# Side-chain changes in a minibinder against ribosomal protein uS17

Target, small ribosomal subunit protein uS17 from a Candidatus Helarchaeota archaeon: MVRDIGFEVEAPRKECDDPHCPFHGTLPLRGRIFNGIVIRQRMSDACVVRRDFLRYIPKYNRYERQHSNINCHVSPCIEISAGDAVKIAECRPISKTISFAVVELIESE

Starting binder, 74 residues: SKELIELIKKYLKELDEEIFDEIIQLVMEKYGDNEEIMDLFIIAMNYVQFKTEKGQEKAKKYLEKIIKIIEELD

This is the structural model for those sequences.
């Protein structure tokens, strides 16, 4: 049985034993939620997600494109590859560089 | 609304980054508070920067979804 993670997402069908899985483990999710694109998978349980956003520039009364690359935990129950659109959610720091986790696959490449 | 749709169609034909920059301004002006449209637009914007055939196909998919939603609002 999967946990209620407090966000409106489609839970994964597969089960896993990952203690850092938001659905099958104990990782609490809190804070911001972003959509992004997987740039690459670093390890079986970690990936880099590019998050694009728009920044308002008051001097020019225009928006400009900005992005961040975010290191994310990914549990085995969610299969991802480069080019996939994903939803990520902020969590407690899992490591020095990882404080987000993949919570949903939006679009596969 | 029709203005944005025309601009999106022009971008999809010409693939001109200046046209996409104008799409950004118009989308924010008309639909900046629309969560559904903005979620789709951010994904499309991300795919636009990939500059690959697959990336452009995905961007087109999301931009066309936006057109469909806007047509239903009108």

The site lay mainly on the target's strands. Binder helix 2 faced target Leu54, Arg62, Tyr63 and Arg65; helix 3 crossed target Ile37, Arg50 to Leu54, and Ala85; helix 4 reached target Glu107 to Glu109.

All binding outcomes came from computed assessments of predicted structures, and nothing was measured. Mutations refer to the binder, and each variant was compared with the baseline, the best design up to that point.

## 1. Gln49→Leu/Lys54→Ile/Lys58→Glu

This variant was predicted to bind far worse, and no reliable complex was obtained. Binder Gln49 had rested against target Arg50, both lysines had touched target Glu109, and Lys58 had formed a salt bridge with target Glu107. Reversing a charge beside these glutamates was a plausible cause, though the mutations were not separated.

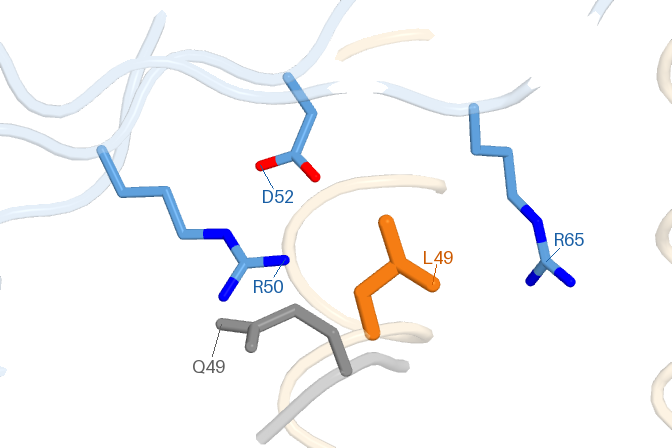
Gln49→Leu near target Arg50, Asp52 and Arg65, with the old side chain gray, the new one orange and target residues blue. Dashes in these pictures mark polar contacts in a single prediction; the discussion ignores those that don't recur across predictions.

## 2. Glu17→Asp/Asp39→Trp/Met45→Gln

Predicted binding was essentially unchanged, and the baseline was retained. Asp17 preserved the salt bridge to target Arg65. Trp39 lay against target Phe34, Asn35 and Lys87, whereas aspartate had only grazed Asn35. Gln45 kept methionine's contacts with target Leu54 and Arg65 but lost Asp52 and Phe53. Gains and losses may have cancelled.

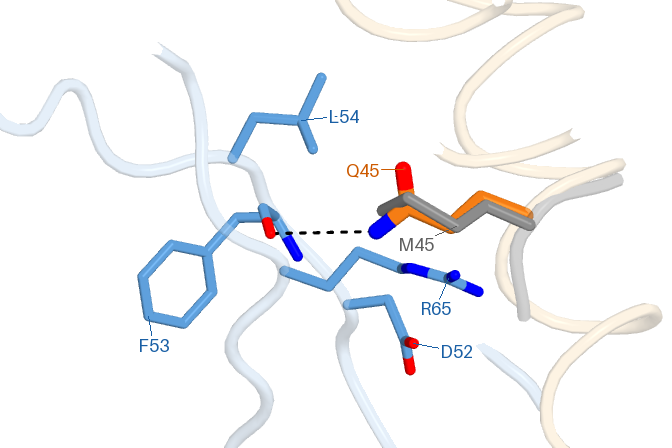
Met45→Gln with target Asp52, Phe53, Leu54 and Arg65.

## 3. Glu17→Ala/Ile43→Pro/Tyr62→Trp

The combination was predicted to be strongly deleterious. Ala17 lost the salt bridge to target Arg65. Pro43 gave up isoleucine's packing against target Ile106, and proline also tends to disrupt helices. Trp62 reached Ile106 but lacked tyrosine's hydrogen bond to target Glu107. Any of these could have contributed.

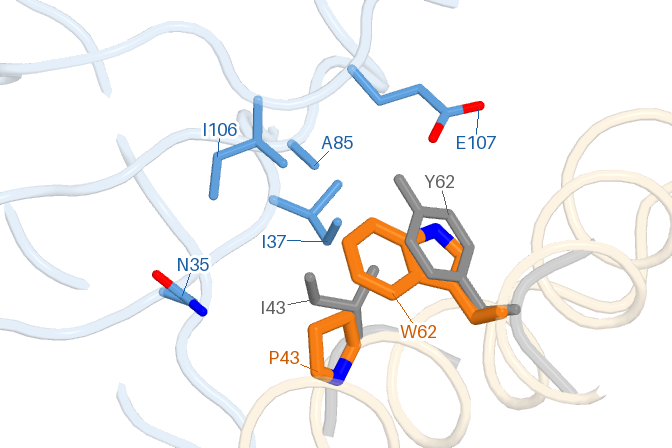
Tyr62→Trp and Ile43→Pro with target Asn35, Ile37, Ala85, Ile106 and Glu107.

## 4. Glu17→Phe/Met28→Ile/Phe41→Trp

Predicted binding was sharply reduced, and the binder could not be placed with confidence. The mutations removed the acid paired with target Arg65, put a branched side chain where methionine had met target Leu54 and Tyr63, and enlarged a residue that had only skimmed Leu54. Their individual effects remained unknown.

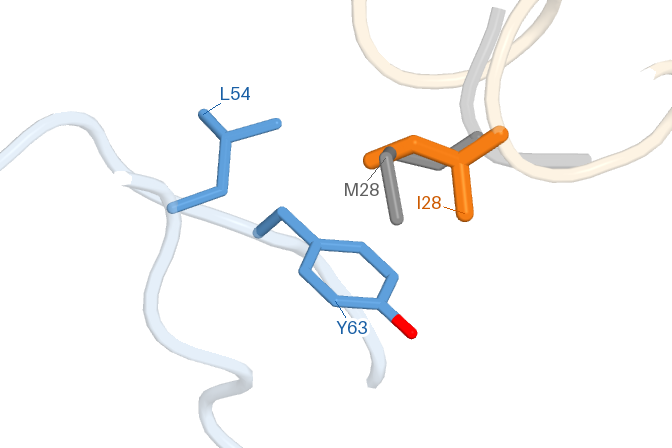
Met28→Ile beside target Leu54 and Tyr63.

## 5. Phe50→Leu

The variant was predicted to bind better and became the baseline. Leucine, like phenylalanine, made hydrophobic contact with target Ile37, while neighboring binder Gln49 shifted from target Arg50 to Asp52. The smaller side chain may have let helix 3 settle more favorably, although the contacts offered no clear explanation.

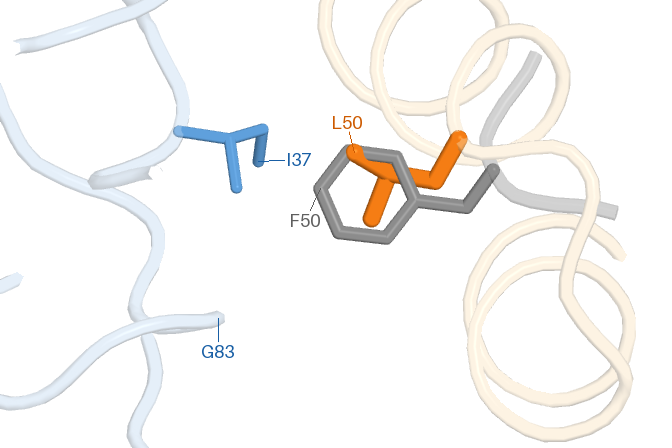
Phe50→Leu with target Ile37 and Gly83.

## 6. Met45→Leu/Gln49→Arg/Lys68→Arg

This set was predicted to bind worse. Leu45 retained methionine's partners, and position 68 made no lasting target contact with either residue. Arg49 lost glutamine's hydrogen bond to target Arg65 and brought a positive charge close to target Arg50. Repulsion was therefore a likely contributor, though it was not isolated.

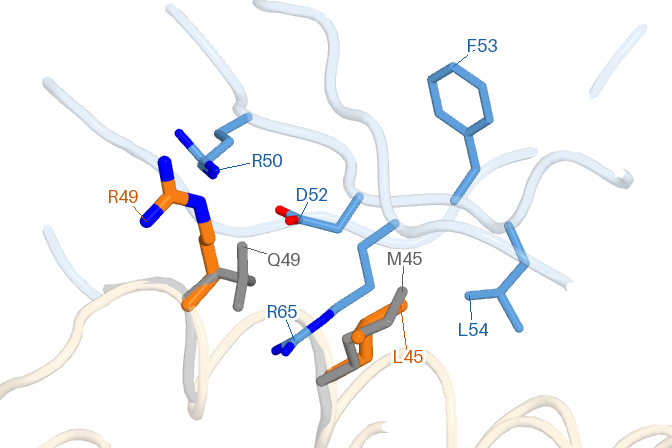
Met45→Leu and Gln49→Arg with target Arg50, Asp52, Phe53, Leu54 and Arg65.

## 7. Ile42→Leu

The mutation was predicted to be beneficial and was carried forward alongside Leu50. Isoleucine had only brushed target Asp52 and Leu54, whereas leucine packed against Leu54. Binder Gln25 also gained contact with target Tyr63, and binder Asn46 a hydrogen bond to the target Arg50 backbone. Moving the branch point outward apparently improved the fit, despite lost contacts with target Asn35 and Glu107.

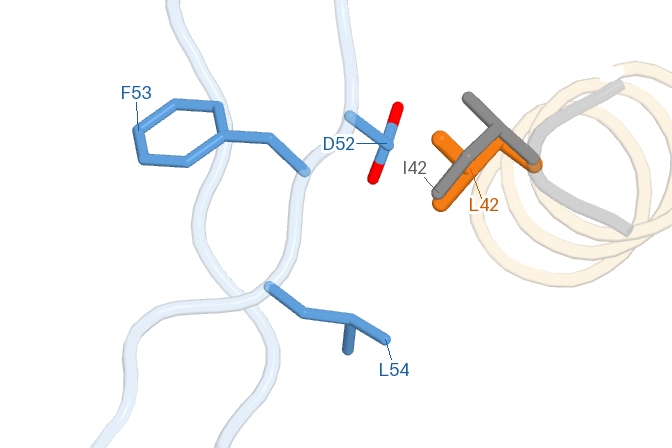
Ile42→Leu beside target Asp52, Phe53 and Leu54.

## 8. Met45→Tyr

Predicted binding was reduced. Tyrosine kept methionine's contacts with target Asp52, Phe53, Leu54 and Arg65 and added a hydrogen bond to the Phe53 backbone. However, binder Phe20 left Arg65, Leu42 left Leu54, and Asn46 lost its bond to the target Arg50 backbone. The rigid ring probably displaced its neighbors.

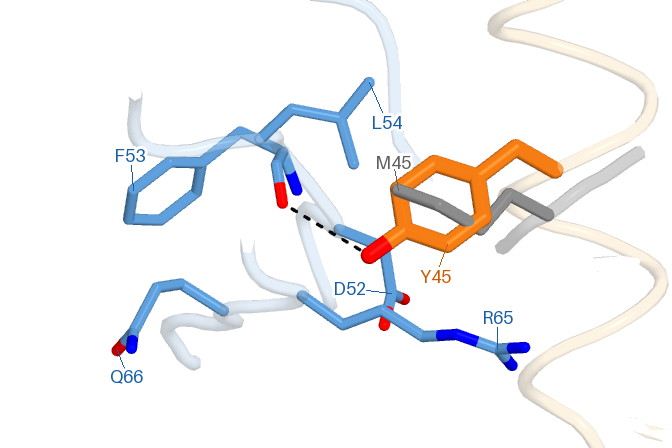
Met45→Tyr with target Asp52, Phe53, Leu54, Arg65 and Gln66.

## 9. Met45→Arg

Arginine was predicted to be severely deleterious, leaving no dependable binding mode. It introduced a positive charge where methionine had nestled against target Phe53, Leu54 and Arg65. Partial burial of that charge beside another arginine was probably unfavorable, even with target Asp52 nearby.

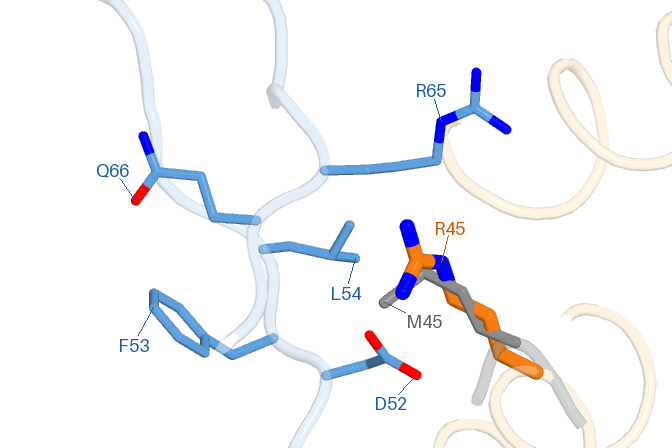
Met45→Arg with target Asp52, Phe53, Leu54, Arg65 and Gln66.

## 10. Ile24→Thr/Tyr47→Leu/Leu50→Phe

The variant was predicted to bind much worse. Thr24 still touched target Leu54 but no longer Arg65, and binder Asp21 switched its salt bridge from Arg65 to target Arg62. Leu47 kept contact with target Ile37 but lacked tyrosine's hydrogen bond to the target Gly83 backbone. Phe50 reversed an earlier favorable mutation, with only marginal target contact before or after. The loss could not be assigned to one position.

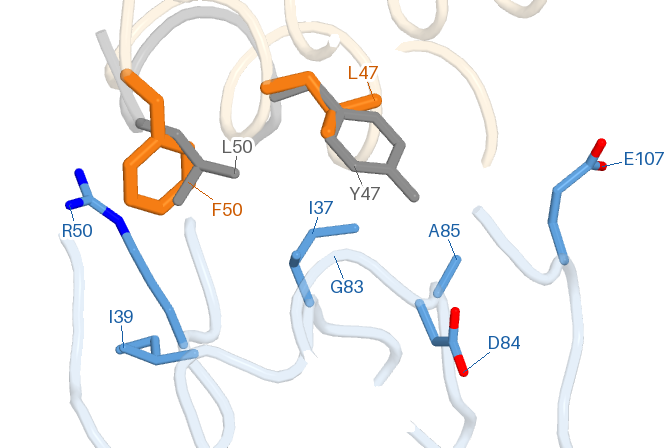
Tyr47→Leu and Leu50→Phe with target Ile37, Ile39, Arg50, Gly83, Ala85 and Glu107.

## 11. Glu17→Trp

Predicted binding was greatly reduced. Tryptophan lay against target Arg65 but could not replace glutamate's salt bridge, and binder Phe20 and Leu42 lost their packing on target Arg65 and Leu54, respectively. Together with the earlier Asp, Ala and Phe variants, this suggested that position 17 needed a negative charge.

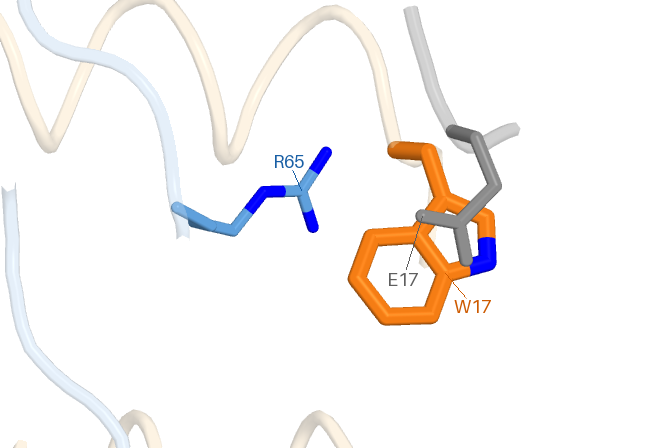
Glu17→Trp beside target Arg65.

## 12. Asn46→Leu

The substitution was predicted to be deleterious. Leucine maintained contact with target Ile37 and Asp52 and added Gly36, but asparagine's hydrogen bonds to the target backbone at Arg50 and Asp52 disappeared. Binder Tyr47 also lost its bond to target Gly83. Extra packing apparently did not compensate for leaving backbone groups without their partners.

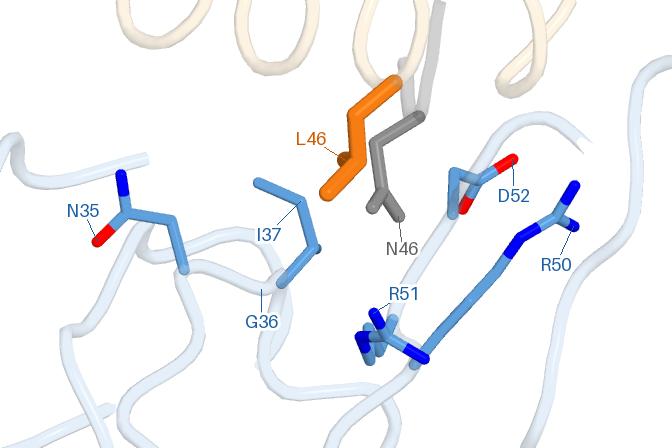
Asn46→Leu with target Asn35, Gly36, Ile37, Arg50, Arg51 and Asp52.

## 13. Lys58→Arg

This mutation was predicted to be neutral and was not kept. Arginine preserved lysine's hydrogen bond to the target Ser108 backbone, added one to the Gly83 backbone and touched Glu109. Either basic residue seemed to suit this acidic end of the target, and the added contacts brought no clear predicted gain.

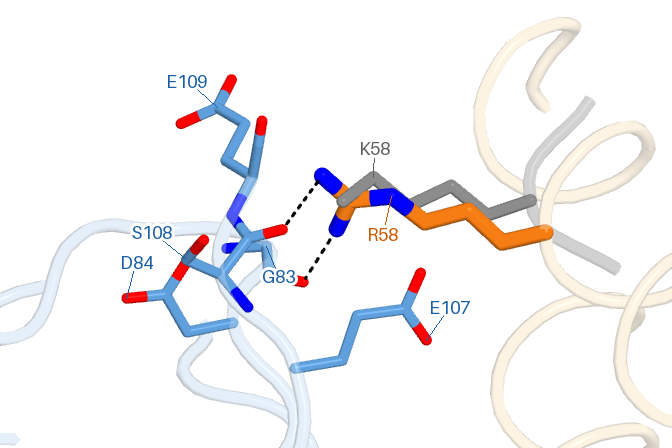
Lys58→Arg with target Gly83, Asp84, Glu107, Ser108 and Glu109.

## 14. Phe41→Leu/Gln49→Ala/Tyr62→Leu

Together, these were predicted to bind worse than the baseline. Positions 41 and 62 had only marginal target contacts to lose. Ala49, however, gave up glutamine's packing on target Asp52 and Arg65 and its hydrogen bond to Arg65. This was the clearest local loss, although removing two aromatic rings might also have altered the binder's own packing.

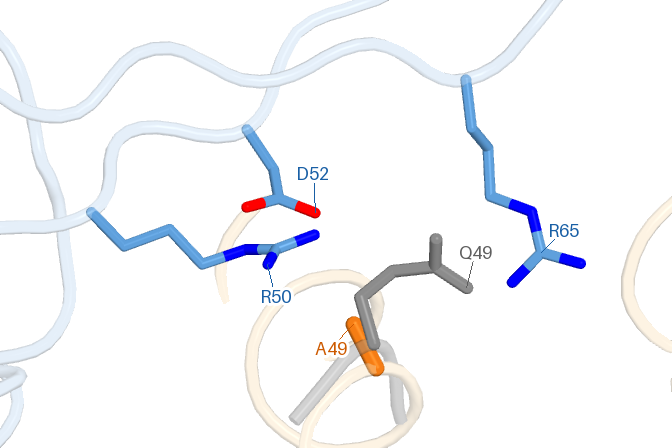
Gln49→Ala near target Arg50, Asp52 and Arg65.

## 15. Gln25→Arg

Predicted binding was about the same, so Gln25 stayed. Glutamine had touched target Arg62 and Tyr63 and hydrogen-bonded to the Tyr63 backbone, whereas arginine made no persistent target contact. These interactions therefore appeared dispensable, or were offset by a new backbone hydrogen bond between binder Glu17 and target Arg65.

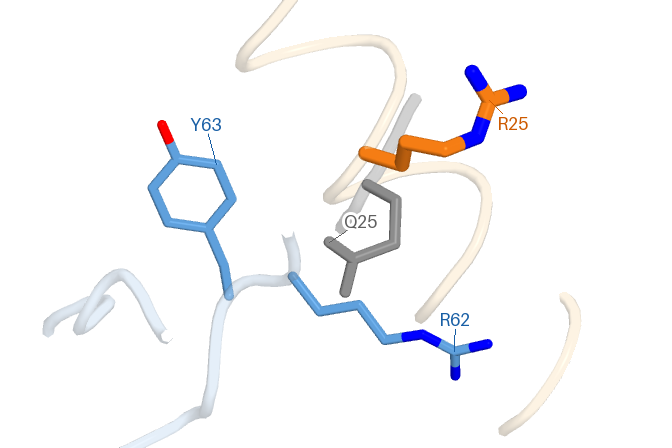
Gln25→Arg near target Arg62 and Tyr63.

## 16. Glu22→Phe

The change was predicted to be neutral and was not adopted. The salt bridge to target Arg62 was lost, and phenylalanine found no stable partner on the target. Unlike the Glu17 pairing with target Arg65, this bridge seemed to contribute little, perhaps because it lay at the solvent-exposed edge.

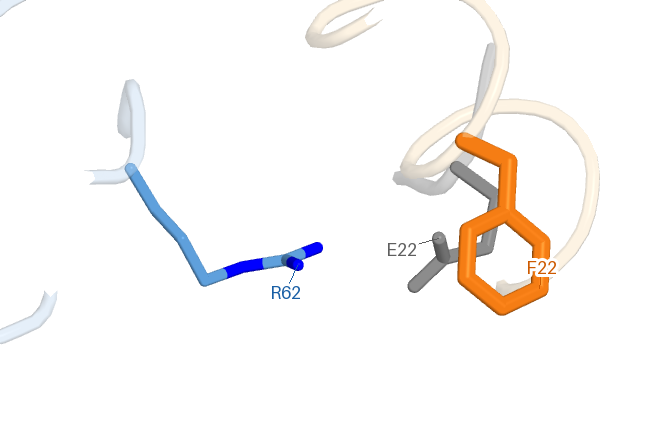
Glu22→Phe near target Arg62.

## 17. Asp39→Glu/Leu42→Asn/Gln49→Glu

Predicted binding was improved, and all three mutations entered the baseline. The longer Glu39 hydrogen-bonded to target Asn35, which aspartate had only grazed, and formed a salt bridge with target Lys87. Asn42 traded packing on target Leu54 for hydrogen bonds to Asn35 and the Asp52 backbone. Glu49 turned glutamine's hydrogen bond with target Arg65 into a salt bridge, despite sitting near the like-charged Asp52.

The new polar pairings apparently outweighed the losses, which included the bonds from binder Asn46 and Tyr47 to the target backbone at Arg50 and Gly83. No single mutation could be credited.

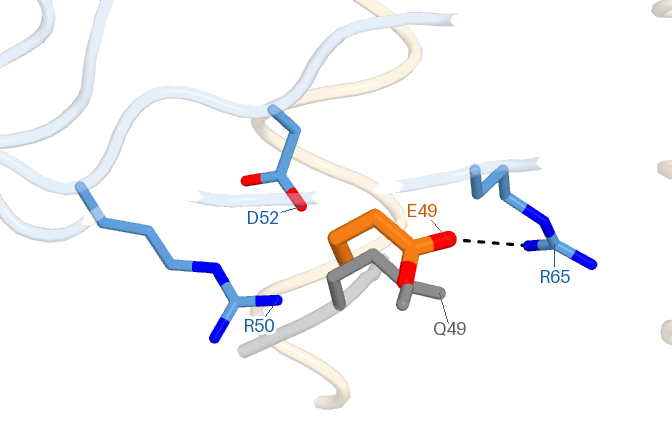
Gln49→Glu with target Arg50, Asp52 and Arg65.

## 18. Tyr47→Phe

Predicted binding was effectively unchanged, and tyrosine was retained. Phenylalanine preserved the packing on target Ile37 and Ala85 and also touched Glu107. Tyrosine's hydrogen bond to target Gly83 was already absent in this baseline, so the ring appeared sufficient without its hydroxyl.

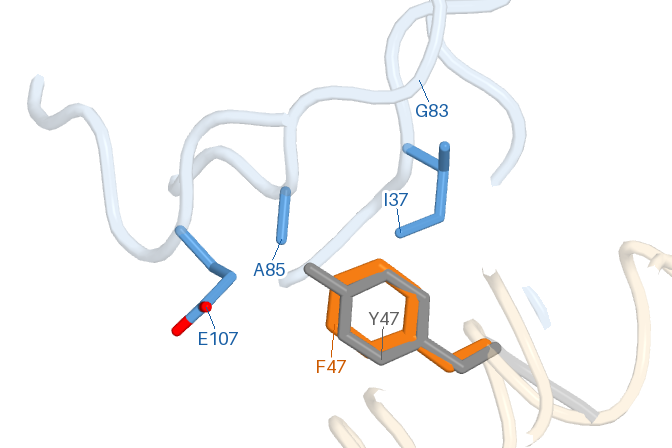
Tyr47→Phe with target Ile37, Gly83, Ala85 and Glu107.

## 19. Ile24→Glu

This variant was predicted to bind far worse. Glutamate kept isoleucine's contacts with target Leu54 and Arg65 and even gained a salt bridge to Arg65, but binder Glu39 and Asn42 lost their hydrogen bonds to target Asn35. Burying a charge against Leu54, near an arginine already paired with binder acids, probably cost more than the bridge returned. The Thr24 variant was likewise consistent with a hydrophobic preference.

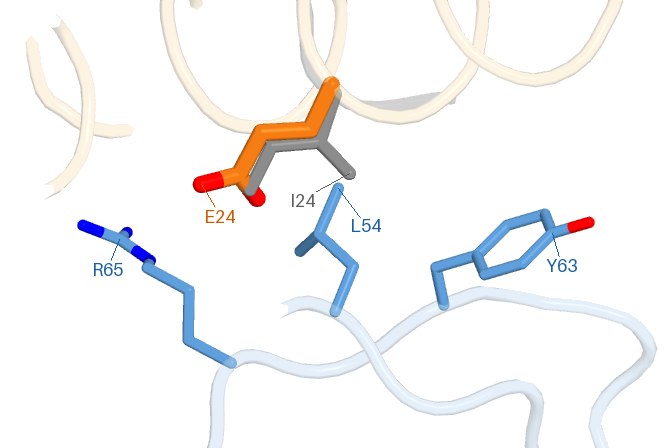
Ile24→Glu with target Leu54, Tyr63 and Arg65.

## What the target favored

The best design was variant 17, which differed from the start by Asp39→Glu/Ile42→Asn/Gln49→Glu/Phe50→Leu. It was predicted to bind far better than the starting binder, with a confidently modelled interface.

Final binder: SKELIELIKKYLKELDEEIFDEIIQLVMEKYGDNEEIMELFNIAMNYVELKTEKGQEKAKKYLEKIIKIIEELD

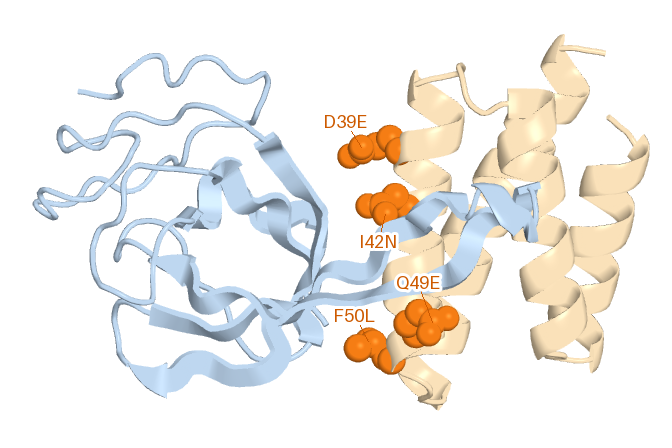
The final complex, with the target pale blue, the binder pale orange and side chains that differ from the start as orange spheres.

The predictions favored acids around target Arg65, supplied by binder Glu17, Asp21 and Glu49, with the evidence clearest at position 17. Beside them, target Leu54 favored hydrophobic Ile24 and flexible, uncharged Met45. Along the strands, the favored pattern was Asn46 for backbone hydrogen bonding, an aromatic ring at 47 and leucine at 50 against target Ile37. Position 42 accepted leucine for packing or, alongside Glu39 and Glu49, asparagine for hydrogen bonding. Either lysine or arginine suited position 58, while positions 22 and 25 tolerated loss of their contacts.

The predictions argued against removing the acid at 17, charging position 24, placing tyrosine or arginine at 45, and making position 46 hydrophobic. Less certainly, they disfavored like-charge pairings from Arg49 or Glu58. A new hydrogen bond or salt bridge offered no predicted benefit when it came at the expense of the surrounding fit.